# Designing a nanobody against ribosomal protein uS9c

A glutamate sits in a surface loop, between a second acidic residue and a patch of hydrophobic side chains. What should a binder offer such a site? Our target is the small ribosomal subunit protein uS9c from *Thalassiosira pseudonana*, and our binder is a 117-residue nanobody. Every structure and binding outcome here is computed by a model, and none is measured.

Target sequence: MNTVFQKDKIGIGKRKRAVARVFLVPGTGTITINKVSGEKYLQYNTNYLNAIKAPLEKLNLTNQFDIVAIVRGGGLTGQTDSIKLGVARLLCKMEHENRLVLKPFGFLSRDARIKERKKYGLRKARKASQYSKR

Starting nanobody: QVQLQESGGGLVQPGGSLRLSCAASGSTFGINRMGWYRQAPGKQRELVAAIYGTGATIYADSVKGRFTISRDNAKNTVYLQMNSLKPEDTAVYYCTARAIAADTRYWGQGTQVTVSS

Numbering runs sequentially along each chain, without an antibody numbering scheme. The glutamate is the target's Glu95, and its acidic neighbour is Glu97. Each step mutates the incumbent, the best design so far, and is judged against it.

## Step 1: Ala102→Leu

Q: Following Ala102→Leu in CDR3, how does the binder compare with the starting design?

A: It is predicted to bind better. Neither alanine nor leucine makes a lasting contact with the target, so the contacts do not explain the gain. The variant becomes the incumbent.

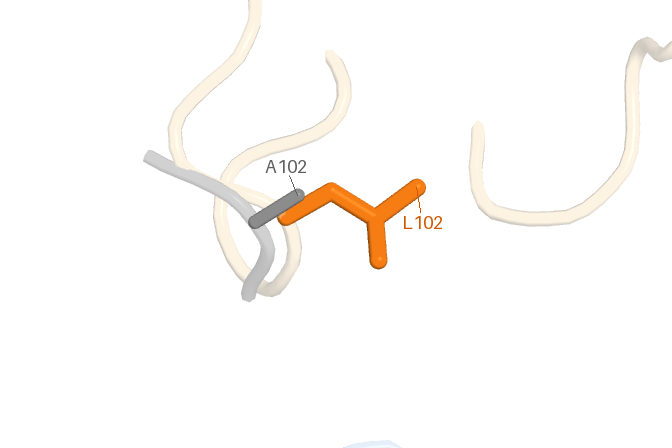
Ala102→Leu, with the old side chain gray and the new one orange; target residues, blue in these close-ups, are too distant to appear here. Only one of the repeated predictions is pictured each time, with dashes for its possible hydrogen bonds; the text follows the consensus of the predictions, so the two can differ.

## Step 2: Ile100→Gly

Q: Would the Ile100→Gly variant outcompete the incumbent for the target?

A: No, it is predicted to lose badly. This CDR3 isoleucine rests against the target's Leu61, Phe65 and Met94. With glycine, the model cannot place the binder reliably. Removing the side chain probably leaves that hydrophobic patch uncovered and may loosen the loop. Ile100 stays.

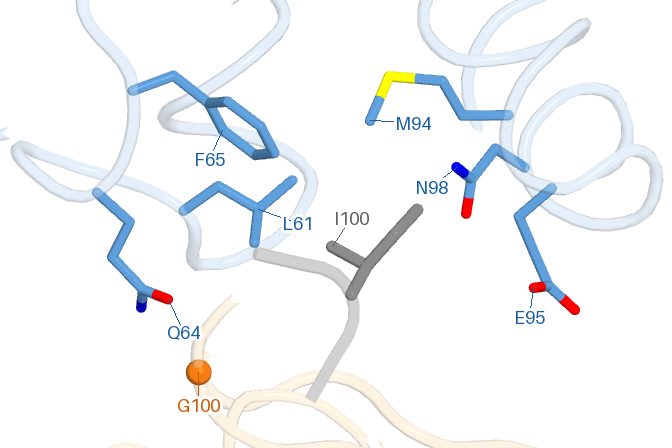
Ile100→Gly, overlaid on the incumbent's pose, near target residues including Leu61, Phe65 and Met94.

## Step 3: Gly53→Leu

Q: Is Gly53→Leu, in CDR2, affinity-enhancing, affinity-reducing or affinity-neutral?

A: Strongly affinity-reducing, by prediction. Glycine only grazes the target's Asn60, whereas leucine presses against it, and the binder's Thr54 gains contact with target Leu59. But the binder's Asn32 loses both its hydrogen bond to the Leu59 backbone and its packing on Asn60. A side chain here seems to crowd out a more valuable neighbour, so Gly53 stays.

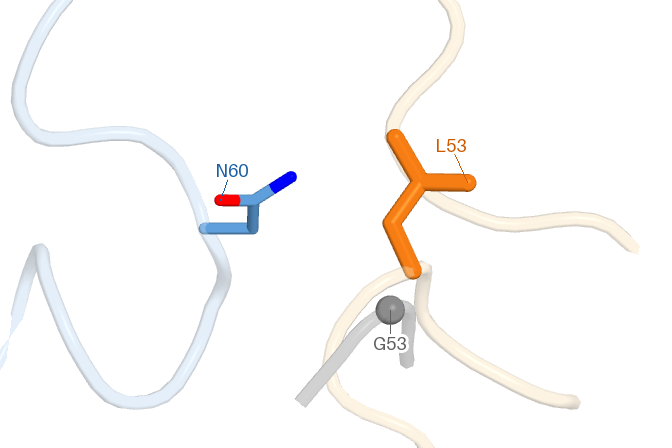
Gly53→Leu beside the target's Asn60.

## Step 4: Asn32→Val

Q: Is the Asn32→Val variant a weaker or stronger partner for the target?

A: Much weaker, the model suggests. In CDR1, Asn32 hydrogen-bonds to the backbone of the target's Leu59 and lies against Asn60 and Leu61. The valine variant has no dependable docked arrangement. Valine's side chain cannot form that hydrogen bond, which plausibly explains the loss. Asn32 is retained.

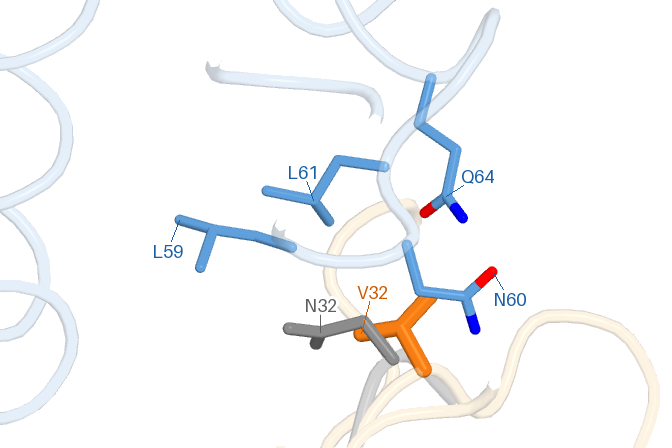
Asn32→Val, overlaid on the incumbent's pose, with the target's Leu59, Asn60, Leu61 and Gln64.

## Step 5: Ala56→Thr, Ile58→Leu, Ile100→Ser

Q: What are Ala56→Thr, Ile58→Leu and Ile100→Ser together likely to do to binding?

A: They are expected to diminish it sharply. In the incumbent, CDR2's Ala56 touches target Val101, Ile58 touches target Leu100 and Val101, and CDR3's Ile100 covers the hydrophobic patch. The variant cannot be positioned with confidence. Small, polar serine is a suspect after step 2, but the mutations are not separated here. None is kept.

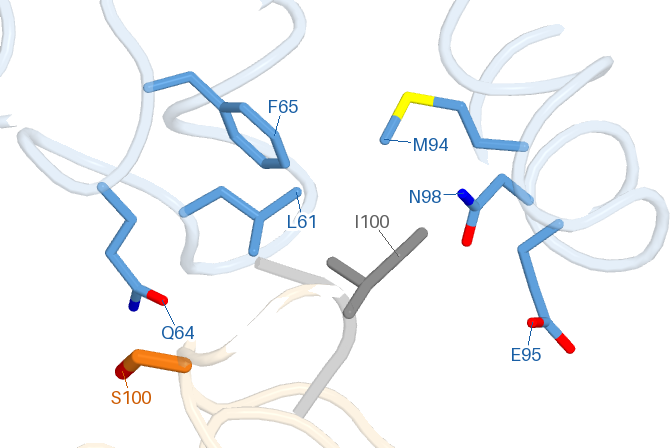
Ile100→Ser, overlaid on the incumbent's pose, near target residues including Leu61, Phe65 and Met94.

## Step 6: Ile31→Pro, Arg33→Asp, Tyr52→Asn

Q: Following Ile31→Pro, Arg33→Asp and Tyr52→Asn, how does the binder compare with the incumbent?

A: It is predicted to bind far worse, and its placement becomes uncertain. In CDR1, Ile31 only brushes target Asn60, but Arg33 forms salt bridges with Glu95 and Glu97. CDR2's Tyr52 lies on target Leu59 and Val101 and hydrogen-bonds to Asn98.

Aspartate would face like charges, asparagine lacks the ring's reach, and proline constrains the backbone. Any of these could contribute, and all are dropped.

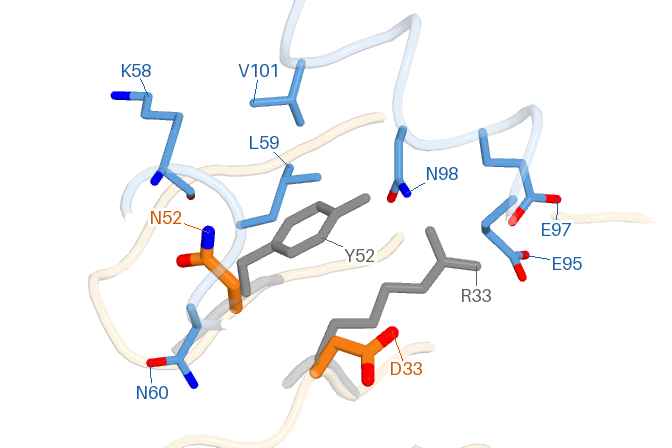
Tyr52→Asn and Arg33→Asp, overlaid on the incumbent's pose, with target residues including Leu59, Glu95, Glu97, Asn98 and Val101.

## Step 7: Ala56→Ile

Q: Would the Ala56→Ile variant outcompete the incumbent?

A: Yes, the prediction is that it would. Alanine reaches only the target's Val101, while isoleucine also reaches Lys58 and Phe105. The binder's Ile58 gives up its own contact with Val101, but the larger side chain at 56 probably covers this helical surface more fully. Ile56 joins Leu102 in the new incumbent.

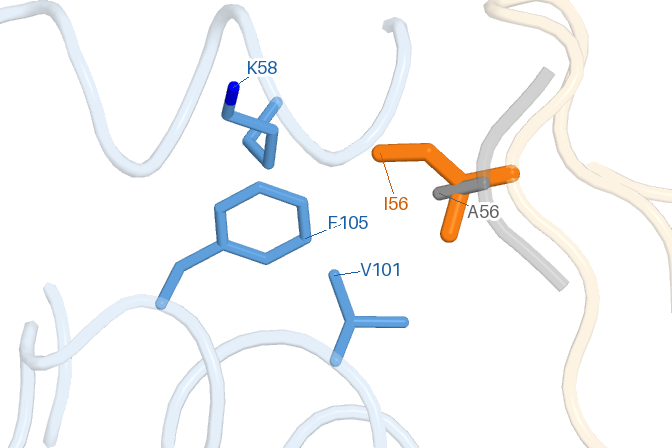
Ala56→Ile with the target's Lys58, Val101 and Phe105.

## Step 8: Thr104→Val

Q: How should we categorise Thr104→Val: enhancing, reducing or neutral?

A: Affinity-neutral, as computed. This CDR3 mutation swaps a hydroxyl for a methyl group, and neither residue holds a contact with the target. The binder's Arg33 picks up packing against target Glu97, with no evident benefit. The incumbent stands.

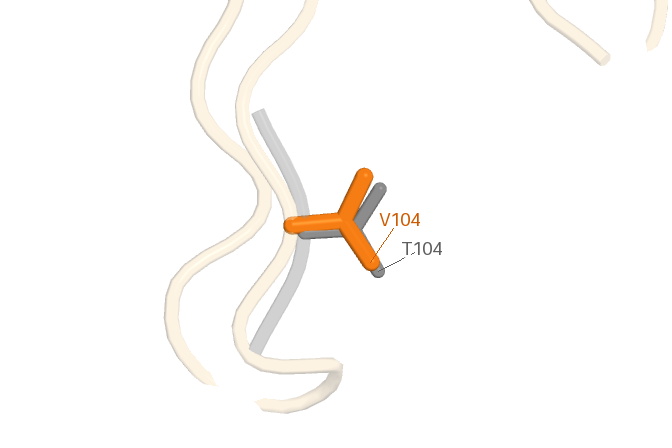
Thr104→Val, with no target residue near enough to be drawn.

## Step 9: Gly30→Tyr

Q: Is the Gly30→Tyr variant a weaker or stronger partner?

A: Apparently neither, in the model. Glycine in CDR1 skims the target's Gln64, and tyrosine settles against it. There is room for a ring, but this contact with a polar loop residue seems to add little by itself. The mutation is not adopted.

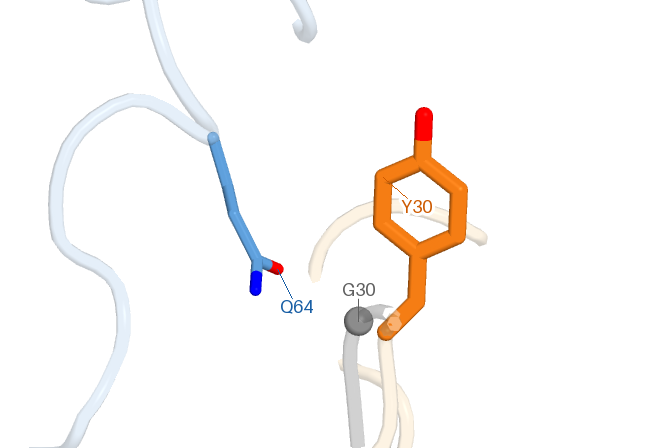
Gly30→Tyr beside the target's Gln64.

## Step 10: Arg98→Leu

Q: What is Arg98→Leu likely to do to binding?

A: Very little is expected. CDR3's Arg98 forms a salt bridge with target Glu95, and leucine merely leans on that glutamate. The binder's Arg33 and Arg105 also pair with Glu95, which may make this bridge dispensable. Arg98 remains.

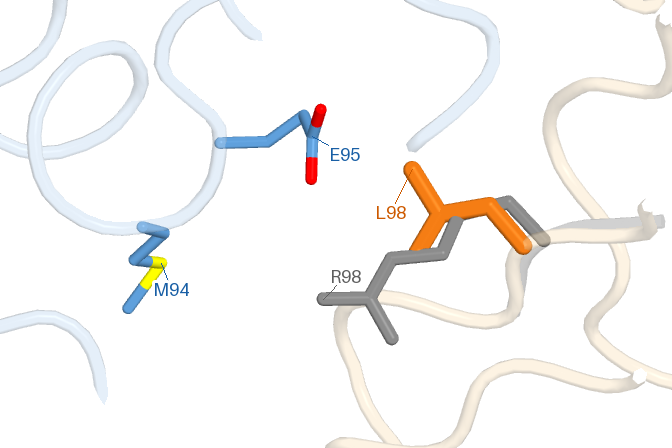
Arg98→Leu with the target's Met94 and Glu95.

## Step 11: Gly30→Tyr, Ile100→Leu, Thr104→Val

Q: Following Gly30→Tyr, Ile100→Leu and Thr104→Val, how does the binder compare with the incumbent?

A: It is predicted to bind better. Tyr30 again lies against target Gln64, and Val104 now reaches target Asn2. The binder's Leu100 keeps isoleucine's contacts with Leu61 and Met94 but loses Phe65.

Tyr30 and Val104 are each neutral alone, so it is tempting to credit leucine. Yet leucine is not tested alone, and the gain may need the combination. All three mutations enter the incumbent.

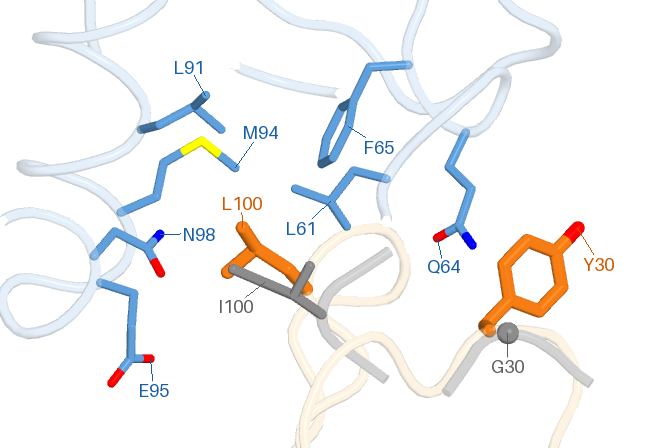
Ile100→Leu and Gly30→Tyr with target residues including Leu61, Gln64, Phe65 and Met94.

## Step 12: Gly53→Ser, Leu100→Ile, Arg105→Gln

Q: Would a variant with Gly53→Ser, Leu100→Ile and Arg105→Gln outcompete the incumbent?

A: No, it is predicted to fall far behind. Ser53 touches and hydrogen-bonds to target Asn60, and Ile100 regains Phe65. In CDR3, Gln105 loses arginine's salt bridge to Glu95.

As in step 3, the binder's Asn32 loses its bond to the Leu59 backbone and its packing on Asn60. That repetition suggests even a small side chain at 53 interferes, though the other mutations may share the blame. The set is discarded.

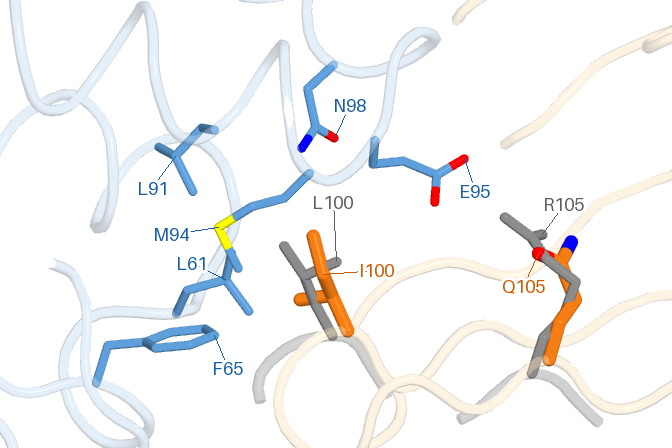
Leu100→Ile and Arg105→Gln with target residues including Leu61, Phe65, Met94 and Glu95.

## Step 13: Ile56→Glu

Q: Is Ile56→Glu affinity-enhancing, affinity-reducing or affinity-neutral?

A: Affinity-neutral, by prediction. Glutamate preserves the packing on the target's Lys58, Val101 and Phe105 and adds a salt bridge to Lys58. That bridge may offset the cost of placing a charge beside hydrophobic residues. Reach appears to matter here more than a purely hydrocarbon side chain. Ile56 stays.

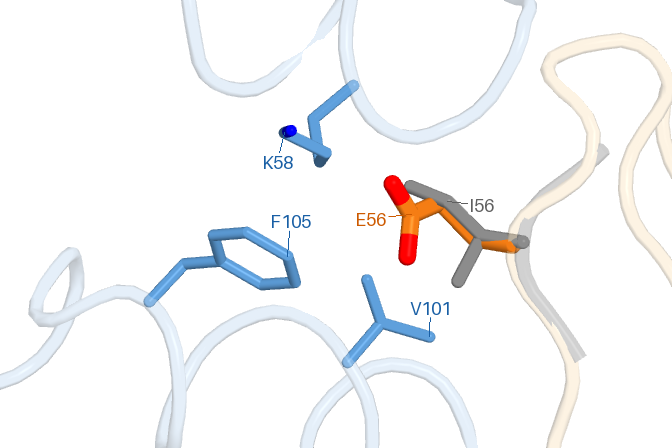
Ile56→Glu with the target's Lys58, Val101 and Phe105.

## Step 14: Ile31→Pro, Arg33→Tyr, Arg105→Gln

Q: Do Ile31→Pro, Arg33→Tyr and Arg105→Gln make a weaker or stronger partner?

A: A much weaker one, the model indicates. Tyr33 touches target Glu95 and Glu97 and hydrogen-bonds to Glu95, but arginine's salt bridges are gone. Gln105 only grazes Glu95, and Pro31 loses isoleucine's faint contact with Asn60.

Elsewhere, the binder's Asn32 slips off Asn60, while its Thr54 and Leu100 gain packing on target Lys58 and Phe65, respectively. Losing positive charge opposite the glutamates is a plausible cause, although proline might also disturb CDR1. The incumbent holds.

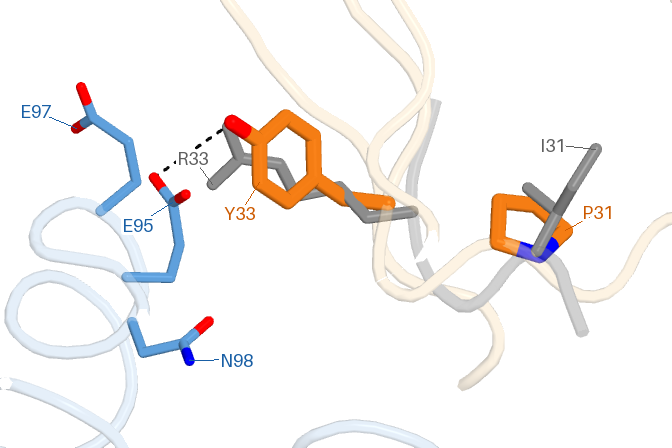
Arg33→Tyr and Ile31→Pro with the target's Glu95, Glu97 and Asn98.

## Step 15: Asp103→Ser

Q: What is Asp103→Ser likely to do to binding?

A: Likely nothing, according to the prediction. This CDR3 aspartate only brushes the target's Thr3 and Val4, and serine has no persistent contact, so there seems little to lose. Asp103 is left in place.

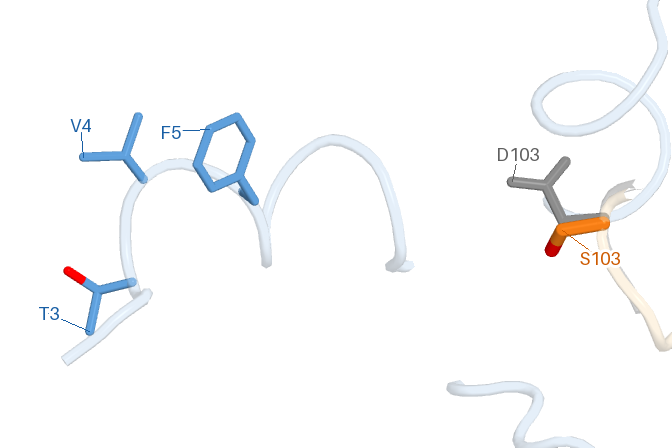
Asp103→Ser near the target's Thr3, Val4 and Phe5.

## Step 16: Thr54→Ser, Ile58→Asn, Leu100→Ile

Q: Following Thr54→Ser, Ile58→Asn and Leu100→Ile, how does the binder compare with the incumbent?

A: It is predicted to bind far worse. Ser54 keeps threonine's hydrogen bond to the backbone of target Lys58 but loses the packing on Asn60. Asn58 still touches the target's Leu100, now with a polar side chain. The binder's Ile100 contacts Leu61, Phe65 and Glu95 but not Met94, and its Arg105 gains a salt bridge to Glu97.

Earlier incumbents accommodate Ile100, so poorer hydrophobic packing in CDR2 is a reasonable suspect, though unproven. None of these mutations is carried forward.

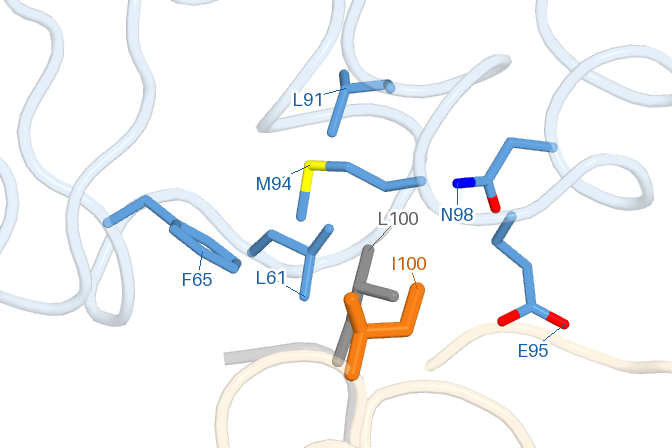
Leu100→Ile with target residues including Leu61, Phe65, Met94 and Glu95.

## Step 17: Arg105→Leu

Q: Would the Arg105→Leu variant outcompete the incumbent?

A: Plausibly not; they are predicted to be evenly matched. Leucine gives up the salt bridge to target Glu95 and just skims Met1. Losing that bridge alone therefore seems insufficient to explain steps 12 and 14. Arg105 stays.

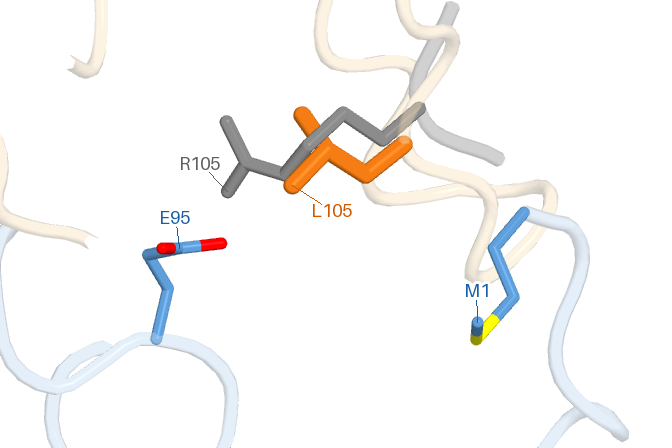
Arg105→Leu with the target's Met1 and Glu95.

## What this target wants from a binder

The best design is the incumbent from step 11, carrying Gly30→Tyr, Ala56→Ile, Ile100→Leu, Ala102→Leu and Thr104→Val. It is predicted to bind far better than the starting nanobody, with a confidently modelled interface.

Final nanobody: QVQLQESGGGLVQPGGSLRLSCAASGSTFYINRMGWYRQAPGKQRELVAAIYGTGITIYADSVKGRFTISRDNAKNTVYLQMNSLKPEDTAVYYCTARALALDVRYWGQGTQVTVSS

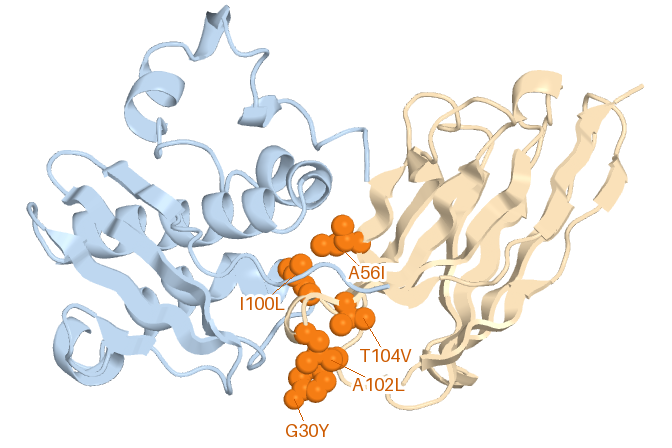
The final complex, with the target pale blue, the binder pale orange and the side chains that differ from the start as orange spheres.

The predictions favor a sizeable aliphatic side chain at binder position 100, against the target's Leu61 and Met94. At 56 they favor one long enough to span target Lys58, Val101 and Phe105, and either isoleucine or glutamate serves. They also favor Asn32 bonding to the target's Leu59 backbone, with Gly53 leaving it room.

Opposite target Glu95 and Glu97, they favor keeping Arg33, although it is only ever changed in company. The same caution applies to the binder's Tyr52, Thr54 and Ile58. Its Arg98 and Arg105 can each give way to leucine with little predicted effect. Leu102 helps for no visible reason, and Tyr30 and Val104 appear in a gain only alongside Leu100.

The predictions argue against stripping the side chain from binder position 100, adding one at 53, or removing the polar group at 32. They also discourage trading away the binder's CDR2 packing or several of its arginines at once.